# Nanobody design review: a sigma-70 region 2 domain protein

The target is an RNA polymerase sigma-70 region 2 domain-containing protein from Eubacteriales.

Target sequence: MKPPLKMLIEKYRNNLYTAAFNVCKNAQDAEDVVQDTFLQYWSQKKEFETEQHIRAWLLRVAINKAKNKNNTFFQAKRVPAGGLYGNPGLPVGGVVRIV

Starting nanobody, numbered sequentially along the chain: QVQLQESGGGLVQAGGSLRLSCAASGTTDGIDATGWYRQAPGKEREFVAAITDTGFPMYADSVKGRFTISRDNAKNTVYLQMNSLKPEDTAVYYCAVTLYDERTGEFYDYWGQGTQVTVSS

Co-folded model of the target and the binder:
């Protein structure tokens, strides 16, 4: 089935936003994810058996895109040489700077 | 059928702005989305932006933050405001509409003739 894009947006945009925001914790990123999710649906022109399959696909794509926002934005810079303390009996120096 | 008239192209210096217009006439019932695509010489046509008839916008990554798509329902016209233009934005810009026929469940695409945008350095 291929419902019109405007129907899917009206029905699911708020669900996708909430799911994305719960993952990326950023309103602008969640809005970008929602837009990119519907763009991906529209550009691929996949046929689905049911609307429930479309909803599941939209949610899965939105959650994955929101996770990618976290990986790109919140990747901490890790200093390999030094946690606070390592294993007993081995001195450990340095502190990882987190950005 | 649907006829599309693009306007607003031209020559502009880098950093400048242009606003493209796409006016739709004819049988416009069932428009699902209106979009802009662009094609530079020797390249494939690429998606730029689209907006649904209810006003939900979508953008390619390369134009996010610089271009804004909007819609005037009273005029059946879609606008593309292009700010902070770069030489890489030089292309022929095509308006396109996607119609959905509820009786058949089929989608139909209609394309304009294109408008040239040239961004000089």
């Amino acid at each position: 089935m291929k419902p019109p894009l405007k129907m899917l947006i009206e029905k699911y945009r708020n669900n996708l936003y909430t799911a994305a925001f719960n993952v990326c914790k950023n309103a602008q990123d969640a809005e970008d994810v929602v837009q990119d999710t519907f763009l991906q649906y529209w550009s691929q022109k996949k046929e689905f058996e049911t609307e429930q399959h479309i909803r599941a696909w939209l949610l899965r794509v939105a959650i994955n895109k929101a996770k990618n926002k976290n990986n790109t934005f919140f990747q901490a810079k890790r200093v390999p040489a030094g946690g606070l303390y390592g294993n007993p009996g081995l001195p450990v120096g340095g502190v990882v700077r987190i950005v | 059928q649907v006829q599309l008239q693009e306007s607003g192209g031209g020559l502009v210096q880098a950093g400048g702005s242009l606003r493209l217009s796409c006016a739709a006439s004819g049988t416009t019932d069932g428009i699902d989305a209106t979009g802009w695509y662009r094609q530079a010489p020797g390249k494939e046509r690429e998606f730029v932006a689209a907006i649904t008839d209810t006003g939900f916008p979508m953008y390619a990554d390369s134009v996010k933050g610089r271009f804004t798509i909007s819609r005037d329902n009273a005029k059946n016209t879609v606008y593309l405001q292009m700010n902070s233009l770069k030489p890489e934005d030089t292309a022929v810009y095509y308006c396109a509409v996607t119609l959905y026929d509820e009786r058949t469940g089929e989608f139909y695409d209609y394309w304009g003739q294109g408008t040239q945008v040239t961004v000089s350095s």

All structures and effects reported here are computed predictions, not measurements.

## CDR1 and CDR2 against the target helices

The first candidate is D32M/Y59L. Binder D32, in CDR1, rests against target P4 and L5 and hydrogen bonds to the backbone of L5 and K6, while binder Y59, in CDR2, only grazes target Q35, D36 and L39. Relative to the starting design, the pair is predicted to make a far poorer binder, with no reliable pose. Methionine cannot reproduce aspartate's hydrogen bonds, a plausible cause, though the replacements are not separated. The starting design remains the parent sequence, on which each candidate is built until one improves on it.

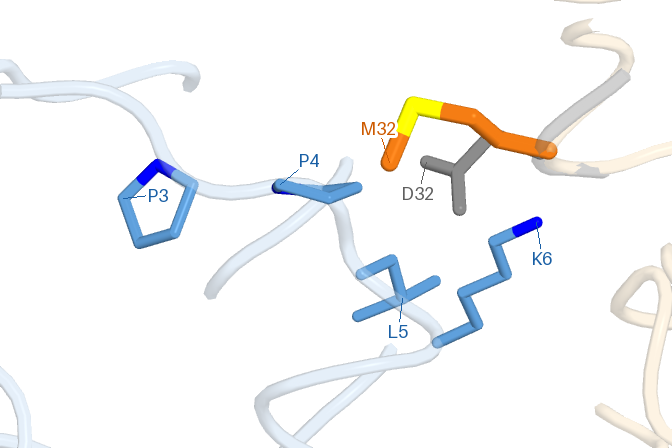
D32M overlaid on the parent pose near target P3, P4, L5 and K6, with the old side chain gray, the new one orange and target residues blue. In every panel, a dashed line is a polar contact in that particular model; only those that persist from model to model count as bonds in the text.

F56Q/D109Y comes next. Binder F56, in CDR2, lies against target I9, R13, V34, Q35 and F38, whereas D109, in CDR3, has no lasting contact. The resulting binder is expected to be much looser than the parent sequence, and its placement is uncertain. Putting an amide into a largely nonpolar site is the likelier problem, but a contribution from D109Y cannot be excluded.

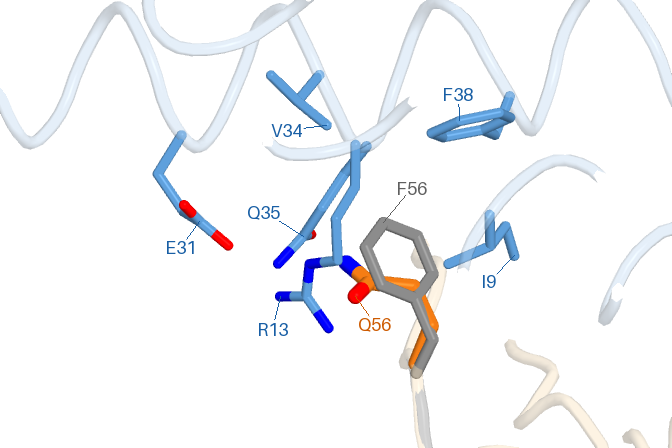
F56Q overlaid on the parent pose among target I9, R13, E31, V34, Q35 and F38.

F56W keeps an aromatic ring at that same site and enlarges it. This variant is modelled as engaging the target far less strongly, without a dependable pose. Aromatic character alone seems insufficient, and the indole may be too bulky for the space between target I9 and F38.

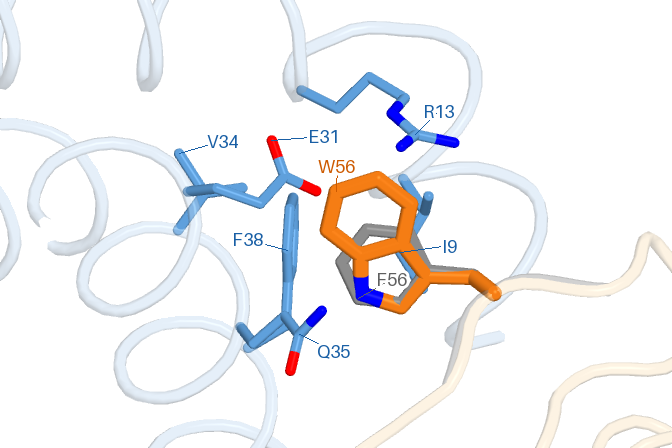
F56W overlaid on the parent pose among target I9, R13, E31, V34, Q35 and F38.

T54Y/M58D changes two CDR2 positions. Binder T54 brushes target K6, and M58 nestles against target L5, F38, L39 and W42. The pair is predicted to make a much poorer binder, with no convincing complex. Burying a carboxylate among those hydrophobic side chains would be costly, although the added bulk of T54Y may also matter.

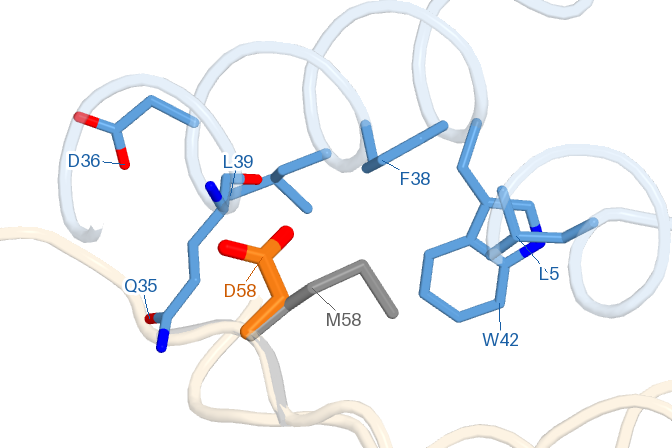
M58D overlaid on the parent pose near target L5, Q35, D36, F38, L39 and W42.

F56D exchanges the binder's phenyl ring for an acid within reach of target R13. The computed binding is far looser than that of the parent sequence, and no pose is well supported. Any attraction to the arginine apparently fails to repay the lost packing against target I9, V34 and F38.

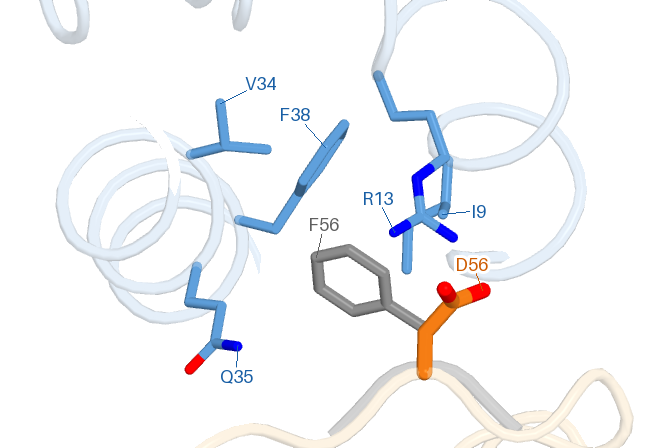
F56D overlaid on the parent pose among target I9, R13, V34, Q35 and F38.

## The N-terminal segment and the adjoining helices

Y100K replaces the CDR3 tyrosine that leans on target P4. The variant is expected to engage the target much less strongly, and it finds no settled position. Aromatic rings stack well on proline, whereas lysine offers no flat face and would bring positive charge toward target K2.

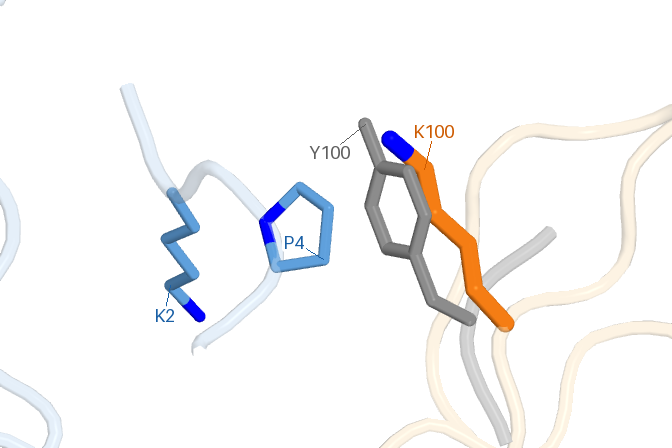
Y100K overlaid on the parent pose beside target K2 and P4.

T52P alters a CDR2 residue in contact with target L5. Relative to the parent sequence, it gives a far poorer binder in the prediction, with no trustworthy pose. Proline removes a hydroxyl and a backbone NH and restricts the chain, so it may distort the loop that presents binder F56.

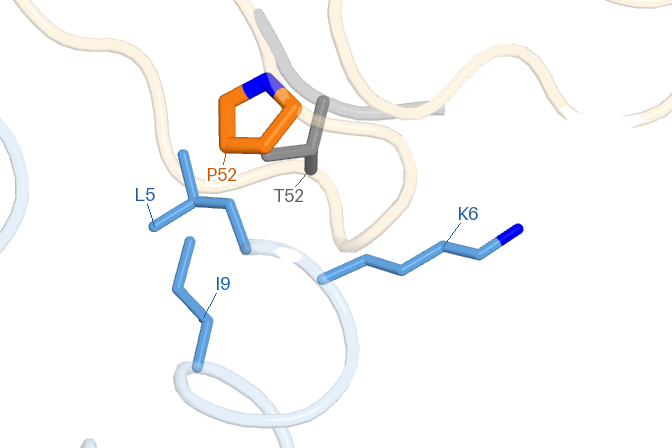
T52P overlaid on the parent pose near target L5, K6 and I9.

F56I puts a branched aliphatic side chain where the binder's ring meets target I9, V34 and F38. The result is a much looser predicted binder that cannot be placed with confidence. Hydrophobicity alone does not appear to be enough, and the site probably needs phenylalanine's reach and flat shape.

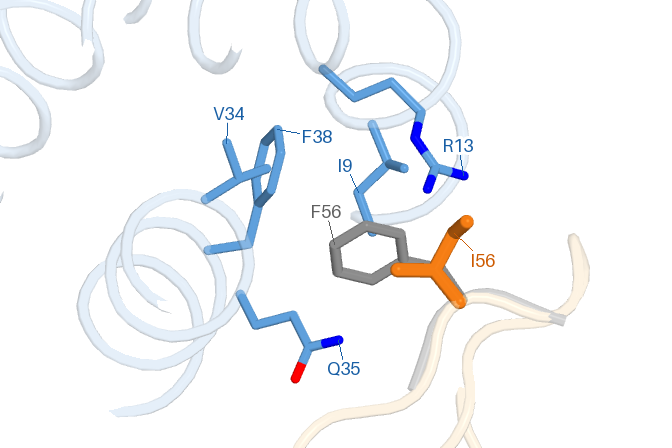
F56I overlaid on the parent pose among target I9, R13, V34, Q35 and F38.

Y100W offers target P4 a larger ring system in place of the binder's tyrosine. Modelled engagement is far weaker, and the pose is unresolved. Since tryptophan can also stack on proline, the contacts do not explain this well; tyrosine's particular size or hydroxyl may matter.

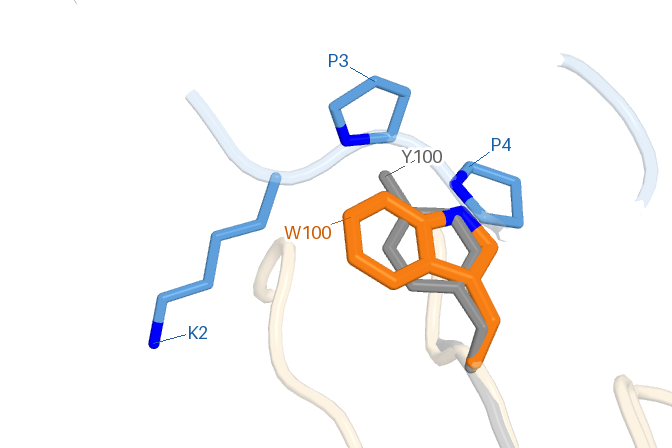
Y100W overlaid on the parent pose beside target K2, P3 and P4.

D32E lengthens the binder acid that hydrogen bonds to the backbone of target L5 and K6. It is predicted to make a much poorer binder, lacking a reliable pose. The charge is unchanged, which points to geometry: aspartate seems to have the right length to cap the exposed NH groups at the start of the helix.

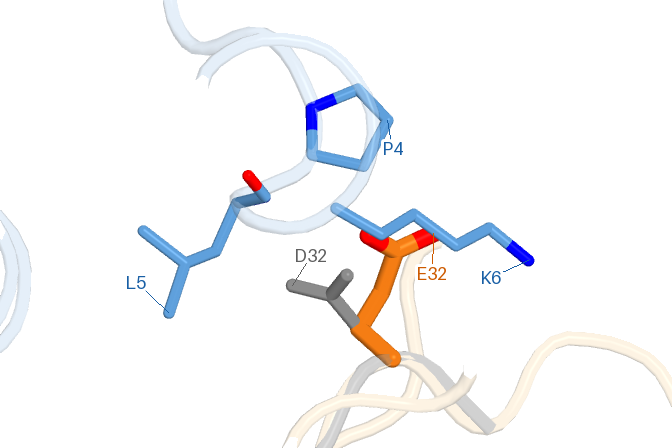
D32E overlaid on the parent pose beside target P4, L5 and K6.

A33G removes the CDR1 methyl group that touches target W42. The resulting binder is expected to be far looser, with no dependable placement. Glycine gives up that packing and makes the backbone more flexible, which could also unsettle the neighbouring binder D32.

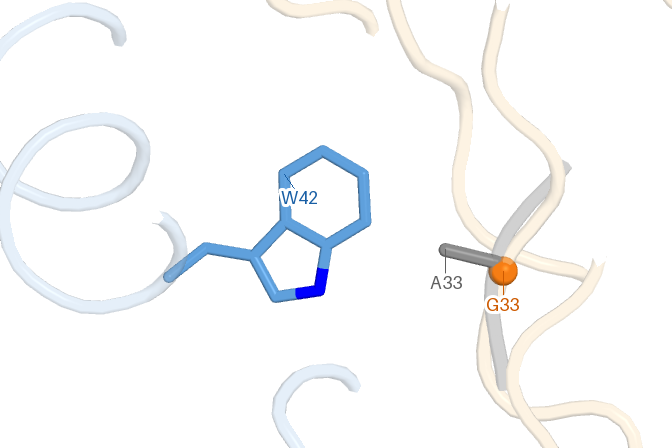
A33G shown beside target W42.

## CDR3 at target K2 and the CDR2 edge at K6

F107Q replaces a CDR3 ring that rests on target K2 and P4. This variant is predicted to engage the target more strongly, and it becomes the parent sequence. Binder Q107 keeps the K2 contact and gives up P4, while binder Y100 gains a contact with target P3. A slimmer, polar side chain may suit the lysine better and leave Y100 room to settle against the prolines.

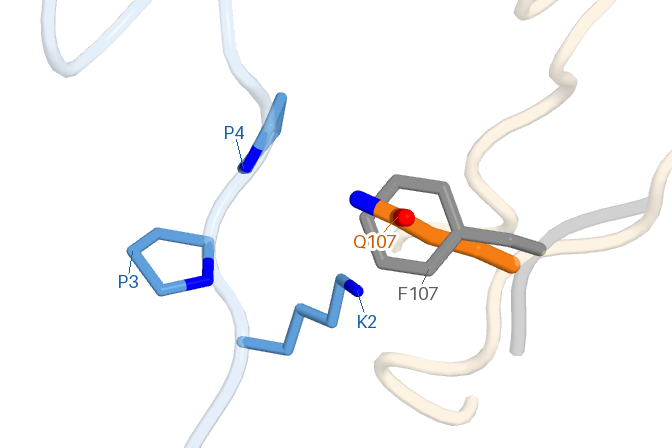
F107Q shown near target K2, P3 and P4.

G105T adds a side chain at a CDR3 position that only skims target K2. Relative to the parent sequence, it makes a roughly equivalent binder in the model and is not carried forward. Binder T105 has no persistent target contact, and a backbone hydrogen bond from binder P57 to target Q35 appears without evident benefit. Position 105 probably lies outside the working interface.

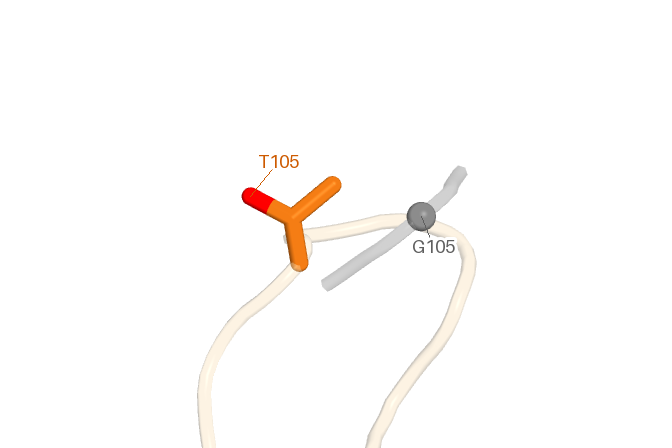
G105T, with no target residue close enough to be drawn.

D53Q/Q107H changes both CDR2 and CDR3. Binder D53 touches target K6 and forms a salt bridge with it, and Q107 lies against target K2. The resulting binder is predicted to be tighter, and both replacements enter the parent sequence.

The pose shifts, leaving binder Q53 in only glancing contact with K6, while H107 packs against K2 and hydrogen bonds to its backbone. The backbone of binder I31 gains a hydrogen bond to target K6, and Y100 loses its contact with target P3. The new hydrogen bonds may outweigh an exposed salt bridge, but neither replacement can be credited alone.

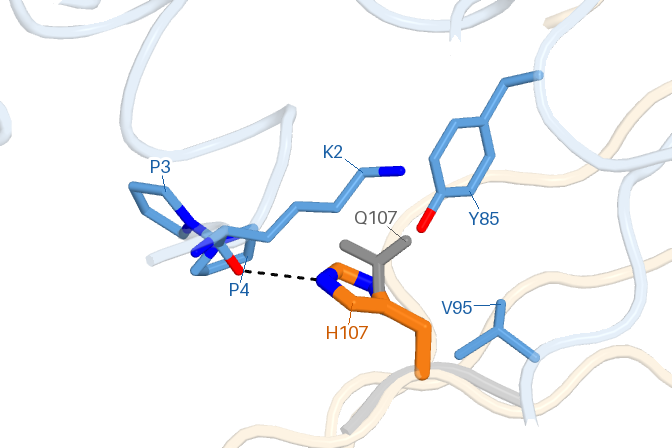
Q107H with the earlier binder overlaid on the new pose, near target K2, P3, P4, Y85 and V95.

## CDR3 at target W42

T98F enlarges a CDR3 residue that scarcely reaches target W42. The variant engages the target more strongly in the prediction and becomes the parent sequence. The pose moves again, and binder F98 now packs against W42. The ring probably covers tryptophan surface that threonine is too short to bury.

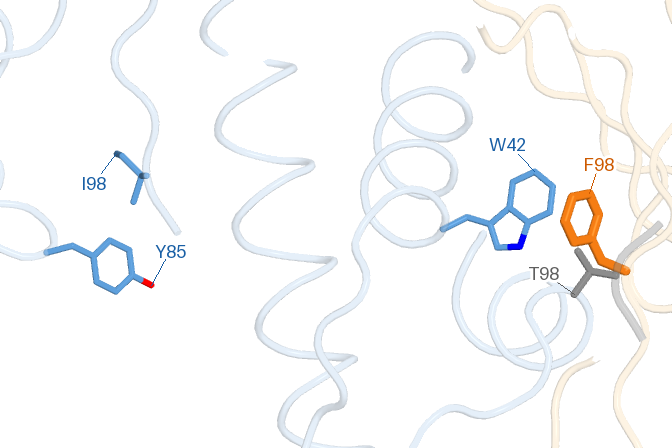
T98F shown near target W42, Y85 and I98.

F98I trades that ring on target W42 for a branched aliphatic group. It is predicted to make a far poorer binder than the parent sequence. Binder I98 still touches W42, but a hydrogen bond between binder T54 and target E10, present in the parent, disappears. Contact alone is evidently insufficient, and the broad ring may help set the orientation of the whole nanobody.

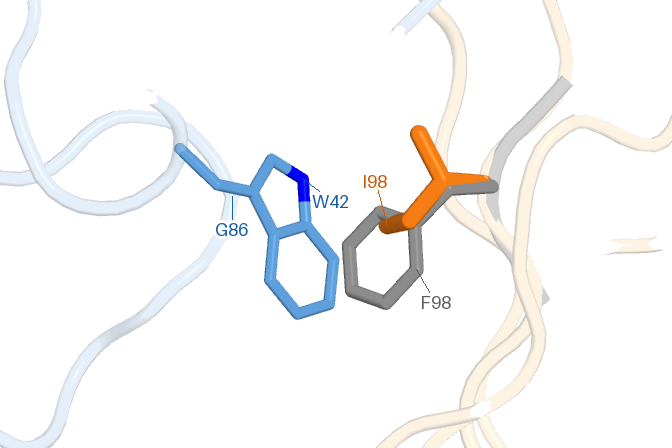
F98I with the earlier binder overlaid on the new pose, near target W42 and G86.

## Contacts across the three loops

F56Y/Y100L adds a hydroxyl to the binder ring seated among target I9, R13, V34, Q35 and F38, and removes the ring on target P4. The computed binding is much looser, with no credible pose. The hydroxyl may not fit, or leucine may cover the proline poorly. Either reading agrees with the earlier candidates at these positions, and the pair cannot distinguish them.

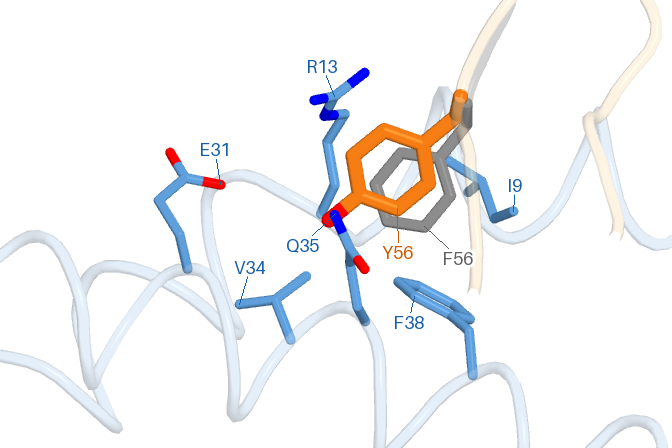
F56Y overlaid on the parent pose among target I9, R13, E31, V34, Q35 and F38.

D32E/F98I alters both the binder acid at the backbone of target L5 and K6 and the ring on target W42. This variant is expected to engage the target far less strongly. Binder E32 keeps its P4 contact and its hydrogen bond to L5, but loses the bond to K6 and the packing on L5. Binder I98 touches target W42 and V92.

Elsewhere, binder I31 loses its hydrogen bond to target K6, and T52 comes away from L5 and K6. This fits the idea that the longer acid displaces the binder from the helix end, although each replacement is also unfavorable alone.

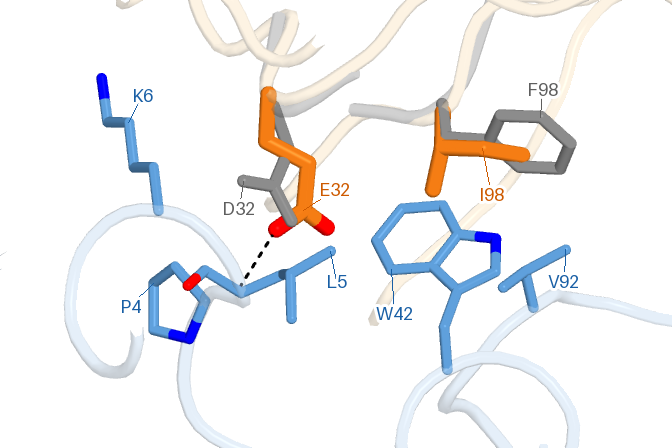
D32E/F98I with the earlier binder overlaid on the new pose, near target P4, L5, K6, W42 and V92.

T52Q lengthens the CDR2 residue that, in the parent sequence, contacts both target L5 and K6. It is predicted to make a much poorer binder, with no well-defined pose. Together with T52P, this suggests a close-fitting position that depends on threonine's compact shape and perhaps its hydroxyl.

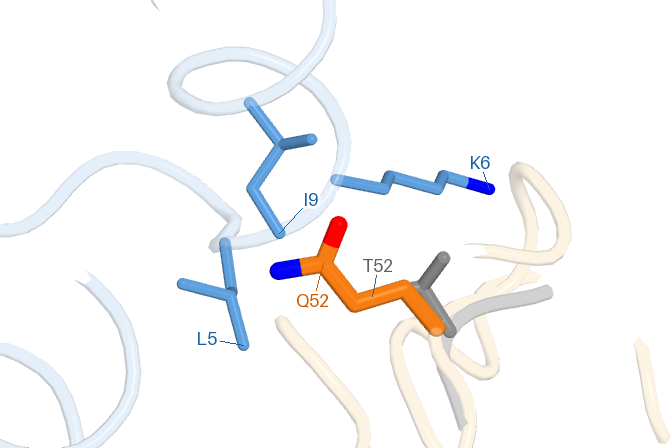
T52Q overlaid on the parent pose near target L5, K6 and I9.

## The assembled interface

The best design carries D53Q/T98F/F107H relative to the start. It is predicted to bind far better than the starting nanobody, with a confidently modelled interface.

Final sequence: QVQLQESGGGLVQAGGSLRLSCAASGTTDGIDATGWYRQAPGKEREFVAAITQTGFPMYADSVKGRFTISRDNAKNTVYLQMNSLKPEDTAVYYCAVFLYDERTGEHYDYWGQGTQVTVSS

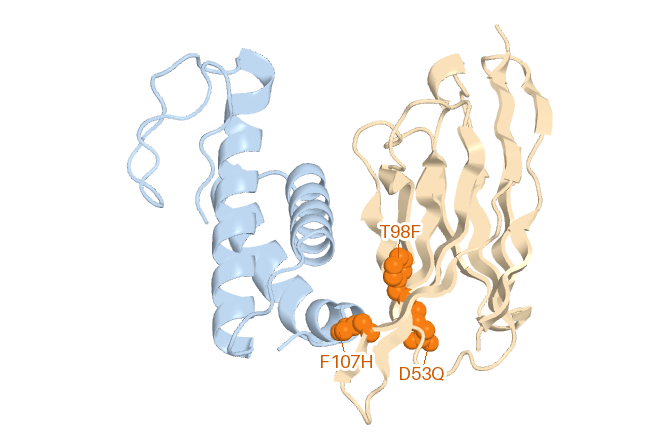
The whole final complex, with the target pale blue, the binder pale orange and the side chains that differ from the start as orange spheres.

## What the target wants from a binder

The predictions favor close coverage of the target's hydrophobic helical face. Binder F56 sits against target I9, V34 and F38, and M58 spans L5, F38, L39 and W42. Target W42 is best served by an aromatic ring at binder position 98, alongside the small A33 and A50, while framework F47 covers target L39.

Around the first helix, they favor precisely placed polar groups: a short acid at binder position 32 for the backbone of target L5 and K6, and threonine at 52. In the final model, binder I31 and Q53 hydrogen bond to target K6, and T54 to target E10. Toward the N-terminus, tyrosine at binder position 100 suits target P4, and a polar residue at 107, histidine in the best design, suits target K2. Framework K64 forms salt bridges with target D32 and D36, and binder D61 sits near the like charge of D36, but neither position is tested.

The predictions argue against replacing binder F56 or Y100, lengthening D32, trimming A33, or placing proline or glutamine at 52. Isoleucine is a poor substitute for the ring at 98, and charge at 58 is suspect, though seen only in a pair. The computed gains come with changes at the edges of the interface, while the central contacts are left intact.